Our target is the transposon-transfer assisting protein from Bacillota.

Here is its sequence: MMDLAMNFDADECLVTAMFDKGNRNDTMEAIDHIIPFLKGDADMIGLVCNTIRKLFCMSDEGYEVFLMDLEEYKMELEEEEEE

And here is the starting antibody Fv, with its heavy (H:) and light (L:) chains each numbered sequentially: VH: QITLKESGPTLVKPTQTLTLTCTFSGFSLNTLAVRVSWIRQPPGKALEWLASITYKDTNYNNPSLKSRLTVTKDTSKNQVVLTMTNMDPVDTATYYCARLRFDPEGLYVADVWGQGTLVTVSS VL: DIQMTQSPSSLSTSVGDRVTITCRASQGIYKSLAWYQQKPGKAPKLLIYAADRLRSGVASRFSGSGSGTDFTFTISSLQPEDVATYFCQQTLDPFQTFGQGTKLEIK

Here is the predicted structure of the unmutated complex.
């Protein structure tokens, strides 16, 4: 019963959901693009780097499964925007 | 529905310590996707950011006020508390708490604000 | 510290007119800029984030543009309910800073 989502904490799940581009590589690239803009925010730099590392270690097929687990996070983000 | 509400004294004497409480509902301070910030506005003047707190208790404080500010939280009560020492008449302002939400391009954006509380510092 | 300079400080125009407010950052902030509306006695309301993204529920006559250091906020056709003070804010740096505001009035 190994679930790749169990290795991601709530912060990492939210970051992945926020940046998701439908596949692992494009998602990683989207997250990587913001790193220069997090200067001075050690918490976010640490989170983003850990998330990229975990996505890098995942297979593309593993990401497709993980993305299904992220649907509740995506729905939560969409509800907050509609407020 | 996300709400925040500031509470505390509305009149403070010079040199006293101000303590304000932000009570919020409709979200949890349990990930880095959100922060709570304190922001003030002197009458007729610009908004000034004071401090932010994360669920990990990391404080980001305005450097010009850094030694005067302490922000703490009580997650069991959905509360964030600002303490500001050595109050002066120039600190008279409306004090707001706000939720900051992380956005991939906009970073931390204050998307929900409390109604604010006016604090007057006077003899 | 990133300073935000907003202009004009006040503006008086007519219903139906196009309104333009500018905001300049003291250094590059890419698109990490927000615009707020504040009516008298009320808290600020977020209208635009990431320089050009309209918040859900905000009227389409509001728009933003820009990247880097120079940013523009536009109301395409001013309505009576748009009388307010408008603020920009840089959102890049954990030490957040606001523009000084633009007071918008109707002639």
């Amino acid at each position: 019963m190994m679930d790749l989502a169990m290795n991601f904490d709530a912060d990492e799940c939210l970051v992945t959901a926020m940046f998701d581009k439908g596949n692992r590589n494009d998602t990683m690239e989207a997250i990587d693009h913001i790193i220069p803009f997090l200067k001075g925010d050690a918490d976010m730099i640490g989170l983003v780097c850990n998330t990229i590392r975990k996505l890098f270690c995942m297979s593309d097929e593993g990401y497709e499964v993980f993305l299904m687990d992220l649907e509740e996070y995506k729905m939560e983000l969409e509800e907050e925007e509609e407020e | 529905q996300i709400t925040l509400k500031e509470s505390g004294p509305t009149l403070v004497k010079p040199t006293q310590t101000l303590t304000l409480t932000c009570t919020f509902s409709g979200f949890s301070l349990n990930t880095l996707a959100v922060r709570v910030s304190w922001i003030r506005q002197p009458p007729g003047k610009a908004l000034e950011w004071l401090a932010s707190i994360t669920y990990k208790d990391t404080n980001y404080n305005n450097p010009s006020l850094k030694s005067r500010l302490t922000v703490t939280k009580d997650t069991s009560k959905n509360q964030v508390v600002l303490t500001m020492t050595n109050m002066d008449p120039v600190d008279t302002a409306t004090y707001y708490c706000a939720r900051l939400r992380f956005d991939p391009e906009g970073l931390y954006v204050a998307d929900v604000w409390g109604q604010g509380t006016l604090v007057t510092v006077s003899s | 510290d990133i300073q935000m300079t907003q202009s004009p400080s006040s503006l008086s125009t007519s219903v139906g007119d196009r309104v333009t407010i500018t905001c300049r950052a003291s250094q590059g902030i890419y698109k990490s800029l927000a615009w707020y509306q504040q009516k008298p006695g009320k808290a600020p309301k977020l209208l635009i984030y990431a320089a050009d993204r309209l918040r859900s529920g905000v009227a389409s006559r509001f728009s933003g543009s820009g990247s880097g250091t120079d940013f523009t906020f536009t109301i395409s056709s001013l309505q009576p309910e748009d009388v307010a003070t408008y603020f920009c804010q840089q959102t890049l740096d954990p030490f957040q800073t606001f523009g000084q505001g633009t007071k918008l009035e109707i002639k």

All the structures are computed, so every effect on binding is a prediction rather than a measurement.

We begin with H:Pro104Val, and what it does to predicted binding is leave it about as it is. This proline, in CDR-H3, rests against Met18 and Phe19 on a helix of the target, and valine reaches the same residues. One compact, nonpolar side chain apparently stands in for another. The starting design remains our template, the best design so far, on which each mutant is built and against which it is judged.

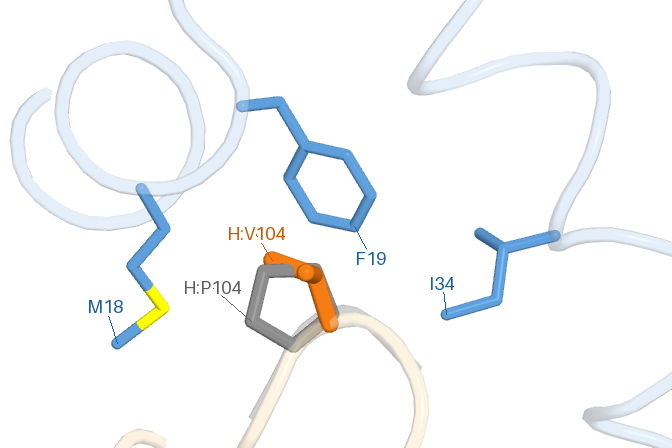
Here is H:Pro104Val, with the old side chain in gray, the new one in orange, and the target's Met18, Phe19 and Ile34 in blue. Here and below, any dashes link polar atoms that lie close in one sampled model; the text follows the consensus of the predictions, so the two can differ.

If we apply H:Leu32Lys and L:Tyr30Phe together, predicted binding goes down. In the template, H:Leu32 of CDR-H1 lies against the target's Asp11, Asp43, Met44 and Leu47, with its backbone hydrogen-bonded to Asp11, while L:Tyr30 of CDR-L1 meets the target's Phe37. The mutant cannot be placed reliably on the target, so we have no new contacts to read. Burying a charge beside methionine and leucine could be costly, but we can't separate the two mutations.

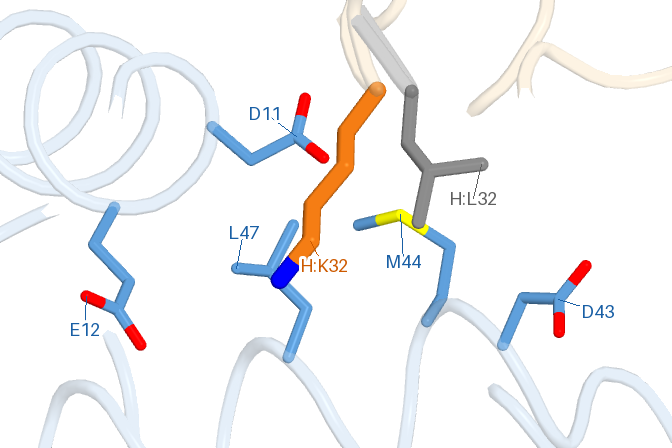
H:Leu32Lys is laid onto the template's pose, beside the target's Asp11, Glu12, Asp43, Met44 and Leu47.

Predicted affinity for the mutant carrying H:Thr58Val and L:Ser56Thr goes down. H:Thr58, in CDR-H2, hydrogen-bonds to the target's Asp43, and L:Ser56, in CDR-L2, touches Glu82 in the target's acidic tail. Valine has roughly threonine's shape without the hydroxyl, so its side chain cannot make that bond. That is a plausible cause, though the mutant's binding mode is uncertain and the light chain may share the blame.

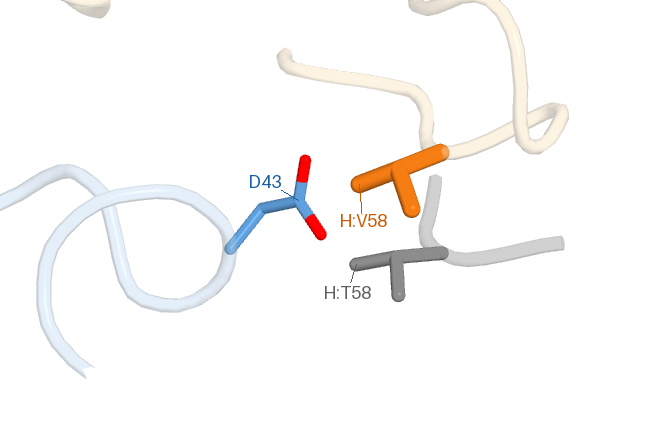
We see H:Thr58Val next to the target's Asp43.

Were the binder to take on L:Ser32Phe, the expected result would be an improvement in binding. The serine, in CDR-L1, makes no lasting contact, whereas phenylalanine reaches the target's Ile34 and Phe37. The ring probably helps by covering a hydrophobic helix surface that serine is too small to reach. This mutant becomes the template.

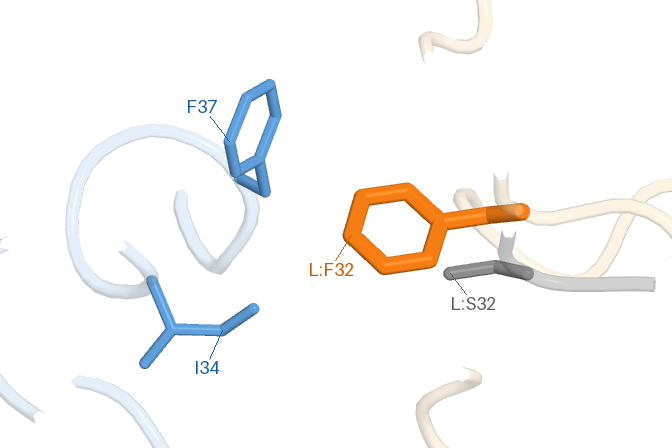
L:Ser32Phe appears with the target's Ile34 and Phe37.

What H:Thr54Val does to modelled binding is weaken it sharply. In the template, this CDR-H2 threonine hydrogen-bonds to the target's Asp43, and with valine no dependable pose emerges. Since the only change is a hydroxyl replaced by a methyl, we can infer that the bond to the carboxylate matters.

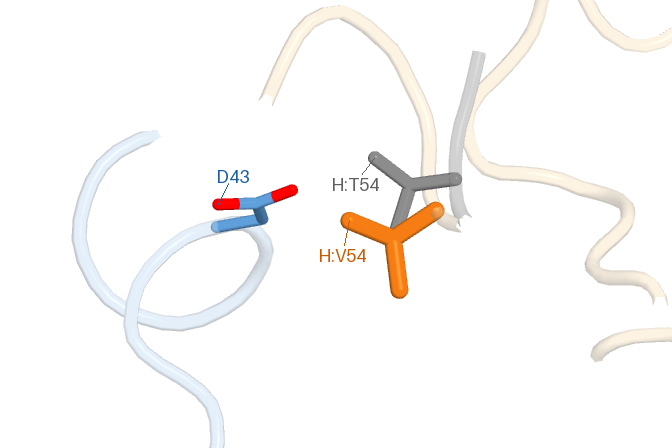
H:Thr54Val is overlaid on the template's pose, near the target's Asp43.

If H:Pro104Tyr is applied, binding is expected to fall. Proline sits against the target's Met18 and Phe19, but we can't tell where tyrosine would sit, because the complex is no longer modelled with confidence. Recall that valine is tolerated here. Perhaps the site has room for a compact side chain and too little for a large aromatic one.

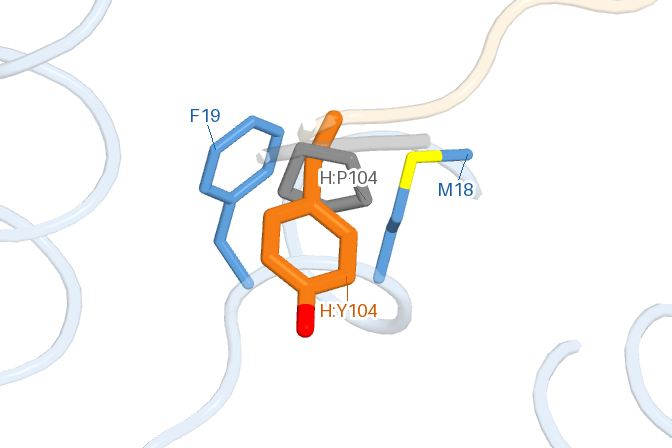
This is H:Pro104Tyr, with Met18 and Phe19 of the target.

With H:Val34Asn and L:Leu92Met together, predicted affinity goes up a great deal. In CDR-H1, valine only grazes the target's Glu80, while asparagine has an amide that hydrogen-bonds to it. In CDR-L3, methionine lies on the target's Phe37, as leucine did.

Around them, more of the heavy chain meets the target's tail. H:Phe27 now rests on Glu80, the backbone of H:Ser28 hydrogen-bonds to that same glutamate, and the framework residue H:Ile2 reaches Glu82. Meanwhile H:Leu32 lets go of the target's Leu47. It is tempting to credit the asparagine, but neither mutation is tested alone, so the gain belongs to the pair. Both go into the template.

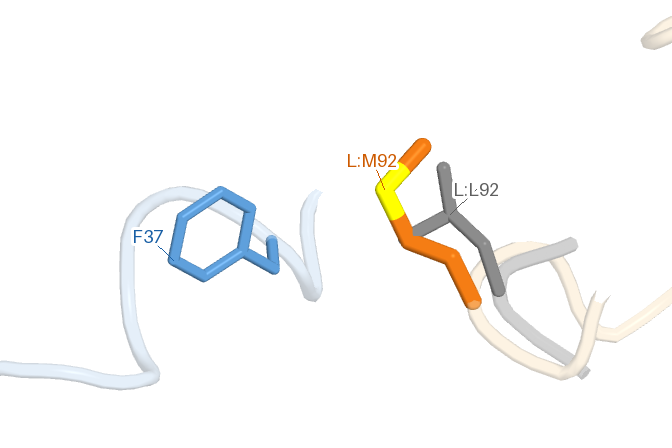
L:Leu92Met is shown beside the target's Phe37.

Were the binder to take on H:Ala33Trp and H:Thr58Lys, the predicted result would be a large loss of binding. The CDR-H1 alanine is just within reach of the target's Leu14, Met18, Leu77 and Glu80, and tryptophan presses onto Leu14, Val15 and Met18. Lysine, despite its charge, gives up threonine's hydrogen bond and hardly meets the target's Asp43.

The neighbours shuffle too. H:Leu32 trades the target's Leu14 for Leu47, H:Phe102 replaces H:Leu107 on the target's Leu38, and H:Tyr108 leaves the target's Met44 to bond with Asp41. Crowding by tryptophan, the lost bond at Asp43, or both could be responsible.

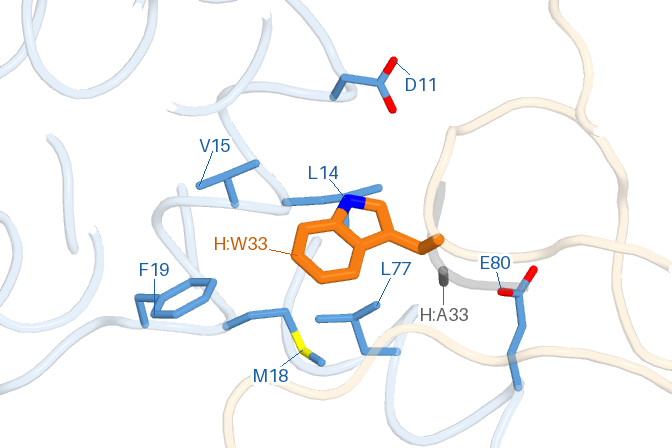
H:Ala33Trp is drawn among target residues including Leu14, Val15, Met18, Leu77 and Glu80.

What L:Arg55Gln does to computed binding is weaken it. Either side chain, at this CDR-L2 position, only brushes the target's Glu82, so the direct contact explains little. However, H:Ile2, H:Phe27 and H:Ser28 lose their contacts with the target's tail. The arginine's positive charge may help keep that acidic stretch close.

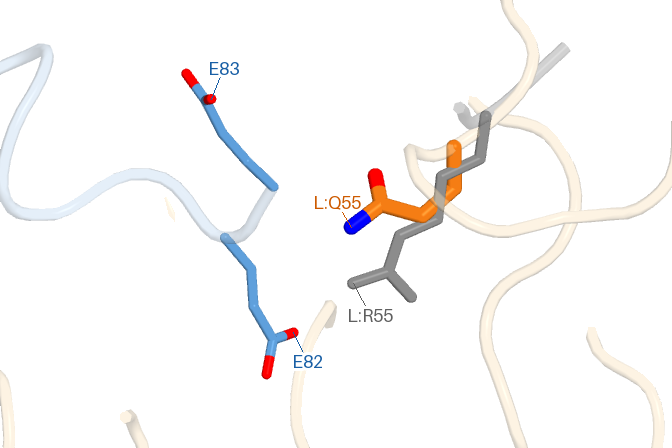
Here we have L:Arg55Gln with the target's Glu82 and Glu83.

If we apply H:Thr58Arg, predicted binding stays about flat. Threonine's hydrogen bond to the target's Asp43 becomes a salt bridge. Elsewhere, H:Leu32 gains the target's Val15, and L:Arg55 takes over from H:Ile2 on the target's Glu82. This looks like an even exchange of polar interactions, and since the earlier lysine fails to engage Asp43, charge alone seems no guarantee of a contact. The template keeps its threonine.

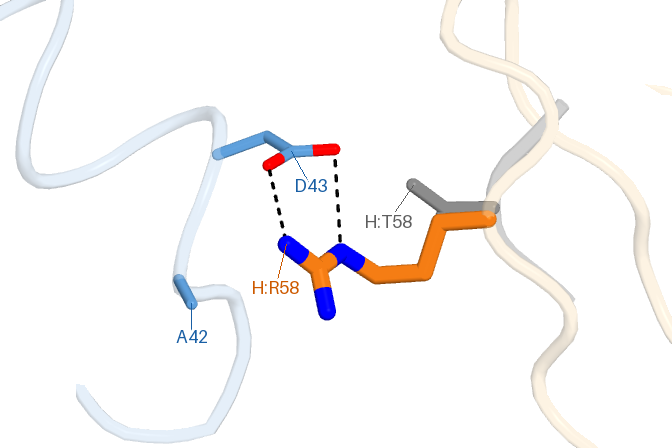
H:Thr58Arg sits alongside the target's Ala42 and Asp43.

Predicted affinity for the H:Leu32Phe mutant goes down. In the current template, leucine nestles among the target's Asp11, Leu14, Met18 and Met44. With phenylalanine, the antibody docks differently: the residue meets the target's Met28, Glu29, Asp32, Ile52 and Phe56, and its backbone bonds to Asn25. A likely reading is that the rigid ring fits the original site poorly, and the alternative doesn't make up for it.

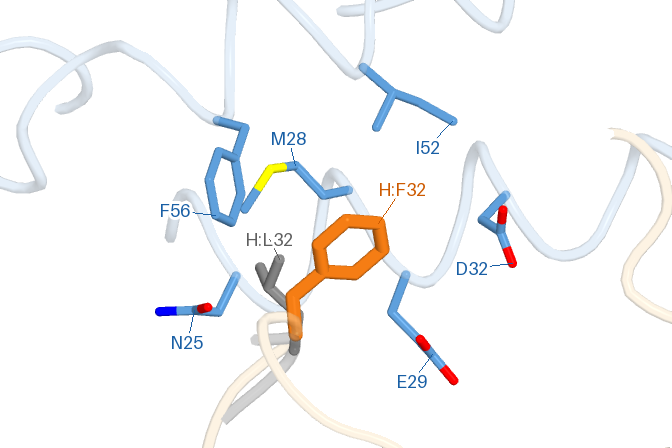
For H:Leu32Phe, the template is laid onto the mutant's pose, by the target's Asn25, Met28, Glu29, Asp32, Ile52 and Phe56.

Were we to introduce H:Thr54Ile, we would expect a severe loss of binding. Threonine touches the target's Asp43 and hydrogen-bonds to it, while isoleucine scarcely makes contact. H:Thr58 also loses its bond to Asp43, and H:Leu32 slips from the target's Met44 to Leu47. New contacts with the target's Leu77 and Glu82 don't compensate. Valine and isoleucine both cost heavily here, which points to the hydroxyl that both lack.

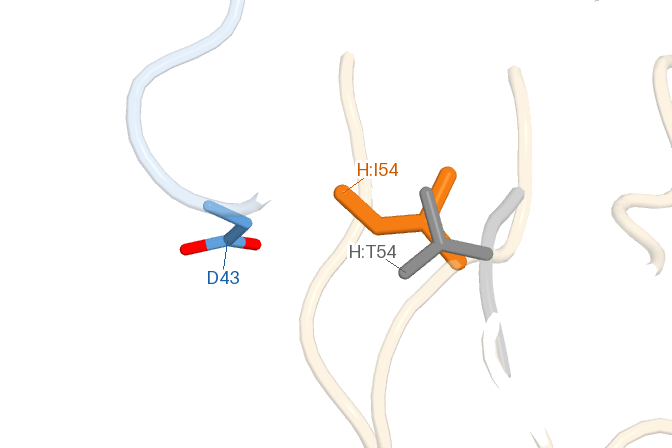
This view shows H:Thr54Ile and the target's Asp43.

What H:Arg99Glu does to predicted binding is weaken it greatly. This CDR-H3 arginine donates a hydrogen bond to the backbone of the target's Glu80. Glutamate finds no stable partner, and the antibody shifts to another pose. We have removed a donor and put a negative charge next to a run of glutamates, so repulsion probably adds to the loss.

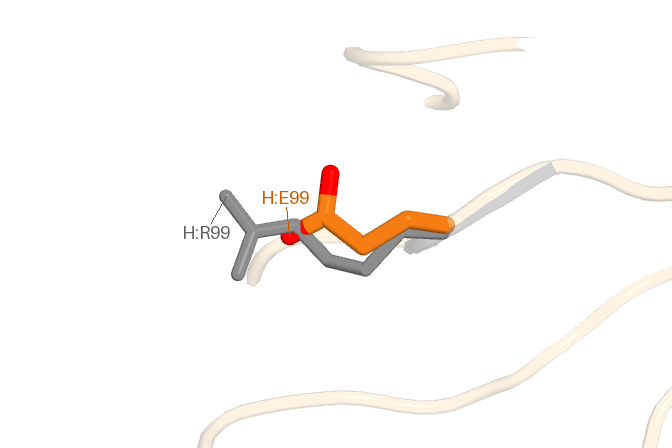
H:Arg99Glu is shown with the template laid onto the mutant's pose, and no target residue is near enough to draw.

If H:Arg101Ile is applied, modelled binding drops steeply. This arginine, also in CDR-H3, lies along the target's Glu80, forms a salt bridge with it, and hydrogen-bonds to the backbone of Leu77 and Glu80. Isoleucine keeps only a faint touch on Glu80, and the tail contacts of H:Ile2, H:Phe27 and H:Ser28 disappear. The arginine seems to pin the tail where those residues can reach it.

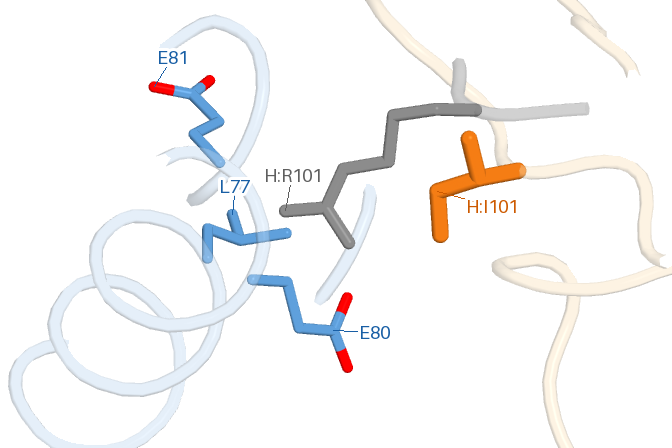
H:Arg101Ile appears with the target's Leu77, Glu80 and Glu81.

Predicted affinity for the H:Tyr55Ile mutant falls a long way. The CDR-H2 tyrosine leans on the target's Asp11 and hydrogen-bonds to it, whereas isoleucine hardly gets there. H:Leu32 also moves from the target's Leu14 to Leu47, and H:Lys56 picks up the target's Asp43. Presumably it takes tyrosine's length and hydroxyl to engage Asp11 from this position.

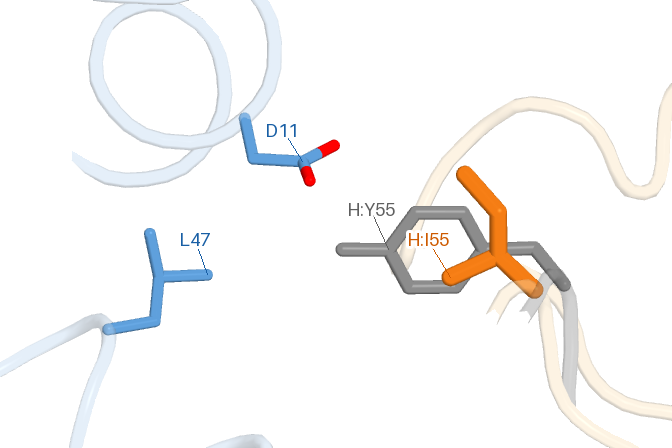
We see H:Tyr55Ile with the target's Asp11 and Leu47.

Were the binder to take on H:Asp103Arg, the result would be better predicted binding. The aspartate, in CDR-H3, has no consistent partner, while arginine forms a salt bridge with the target's Glu81. H:Arg101 now bridges to Glu81 as well, H:Ile2 touches it, and H:Leu32 adds the target's Val15. Reversing the charge plausibly turns repulsion from the acidic tail into attraction. We carry this mutation into the template.

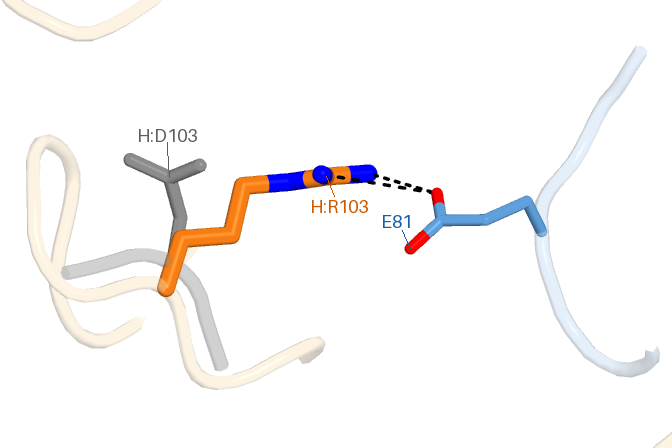
H:Asp103Arg is drawn with the target's Glu81.

What H:Tyr108Phe does to computed binding is leave it much the same. Without its hydroxyl, this CDR-H3 ring gives up a hydrogen bond to the target's Asp41 and settles against Met44. The nonpolar contact may offset the polar one, so not every hydroxyl carries the same weight. Tyrosine stays in the template.

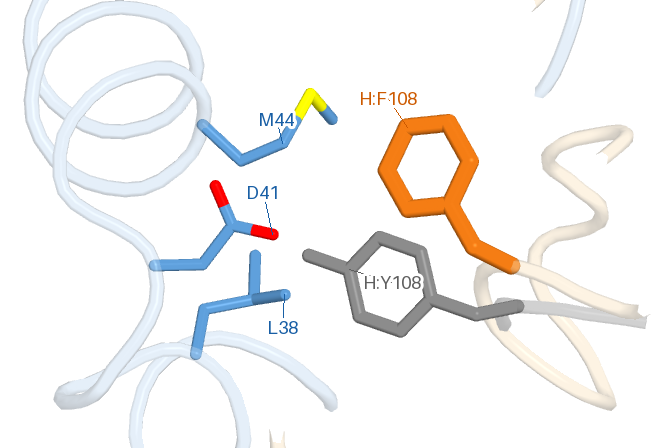
Here is H:Tyr108Phe among the target's Leu38, Asp41 and Met44.

If we apply H:Asn34Ser and L:Phe32Tyr together, predicted binding goes down. Serine, being shorter, loses asparagine's hydrogen bond and only skims the target's Glu80. Tyrosine keeps phenylalanine's contact with the target's Phe37, while H:Leu107 comes off the target's Leu38. The missing bond is a natural suspect, but a new hydroxyl on a hydrophobic patch could also cost something. Neither mutation is kept.

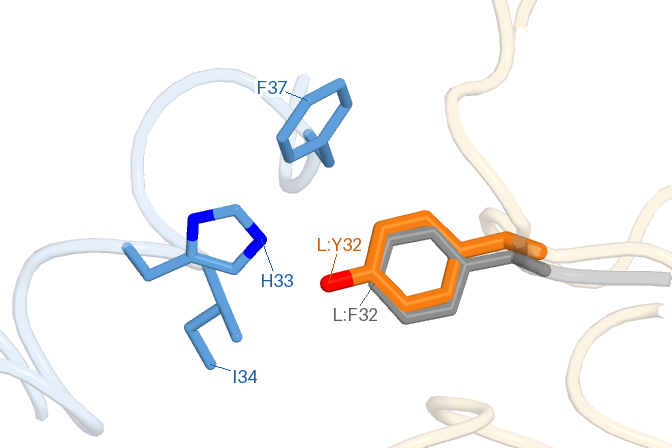
L:Phe32Tyr is shown with the target's His33, Ile34 and Phe37.

So the best design overall carries L:Ser32Phe, H:Val34Asn, L:Leu92Met and H:Asp103Arg. It is predicted to bind far better than the start, and its interface is modelled with confidence.

Here is its sequence: VH: QITLKESGPTLVKPTQTLTLTCTFSGFSLNTLANRVSWIRQPPGKALEWLASITYKDTNYNNPSLKSRLTVTKDTSKNQVVLTMTNMDPVDTATYYCARLRFRPEGLYVADVWGQGTLVTVSS VL: DIQMTQSPSSLSTSVGDRVTITCRASQGIYKFLAWYQQKPGKAPKLLIYAADRLRSGVASRFSGSGSGTDFTFTISSLQPEDVATYFCQQTMDPFQTFGQGTKLEIK

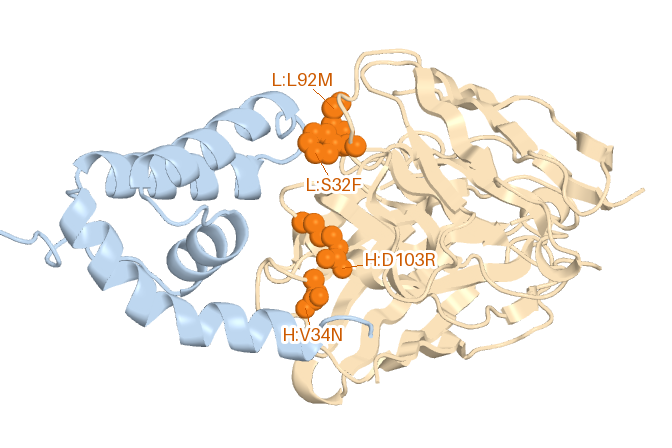
In the whole final complex, the target is pale blue, the binder is pale orange, and the side chains that differ from the start are orange spheres.

What, then, does this target want from a binder? At its acidic tail, Glu80 to Glu82, the predictions favor positive charge and hydrogen-bond donors. That means H:Arg99, H:Arg101 and H:Arg103, with L:Arg55 in support, and probably H:Asn34, although we only see that position change as part of a pair.

At the target's aspartates, they favor polar side chains that can reach their partners, above all H:Tyr55 for Asp11 and H:Thr54 for Asp43. H:Thr58 also serves Asp43, and arginine does about as well there. H:Arg35 and H:Tyr60 engage the target's Asp41 but are untested, while H:Tyr108 can spare its hydroxyl.

On the hydrophobic helix faces, they favor nonpolar side chains sized to the site. The target's Phe37 takes an aromatic ring, L:Phe32, alongside L:Tyr30 and L:Met92. The target's patch of Leu14, Met18, Phe19 and Met44 takes H:Leu32, H:Phe102 and a compact residue such as H:Pro104 or valine.

And the predictions argue against negative charge near the tail, removing the arginines that face it, nonpolar replacements for H:Thr54 or H:Tyr55, and large rings in place of H:Leu32, H:Pro104 and possibly H:Ala33.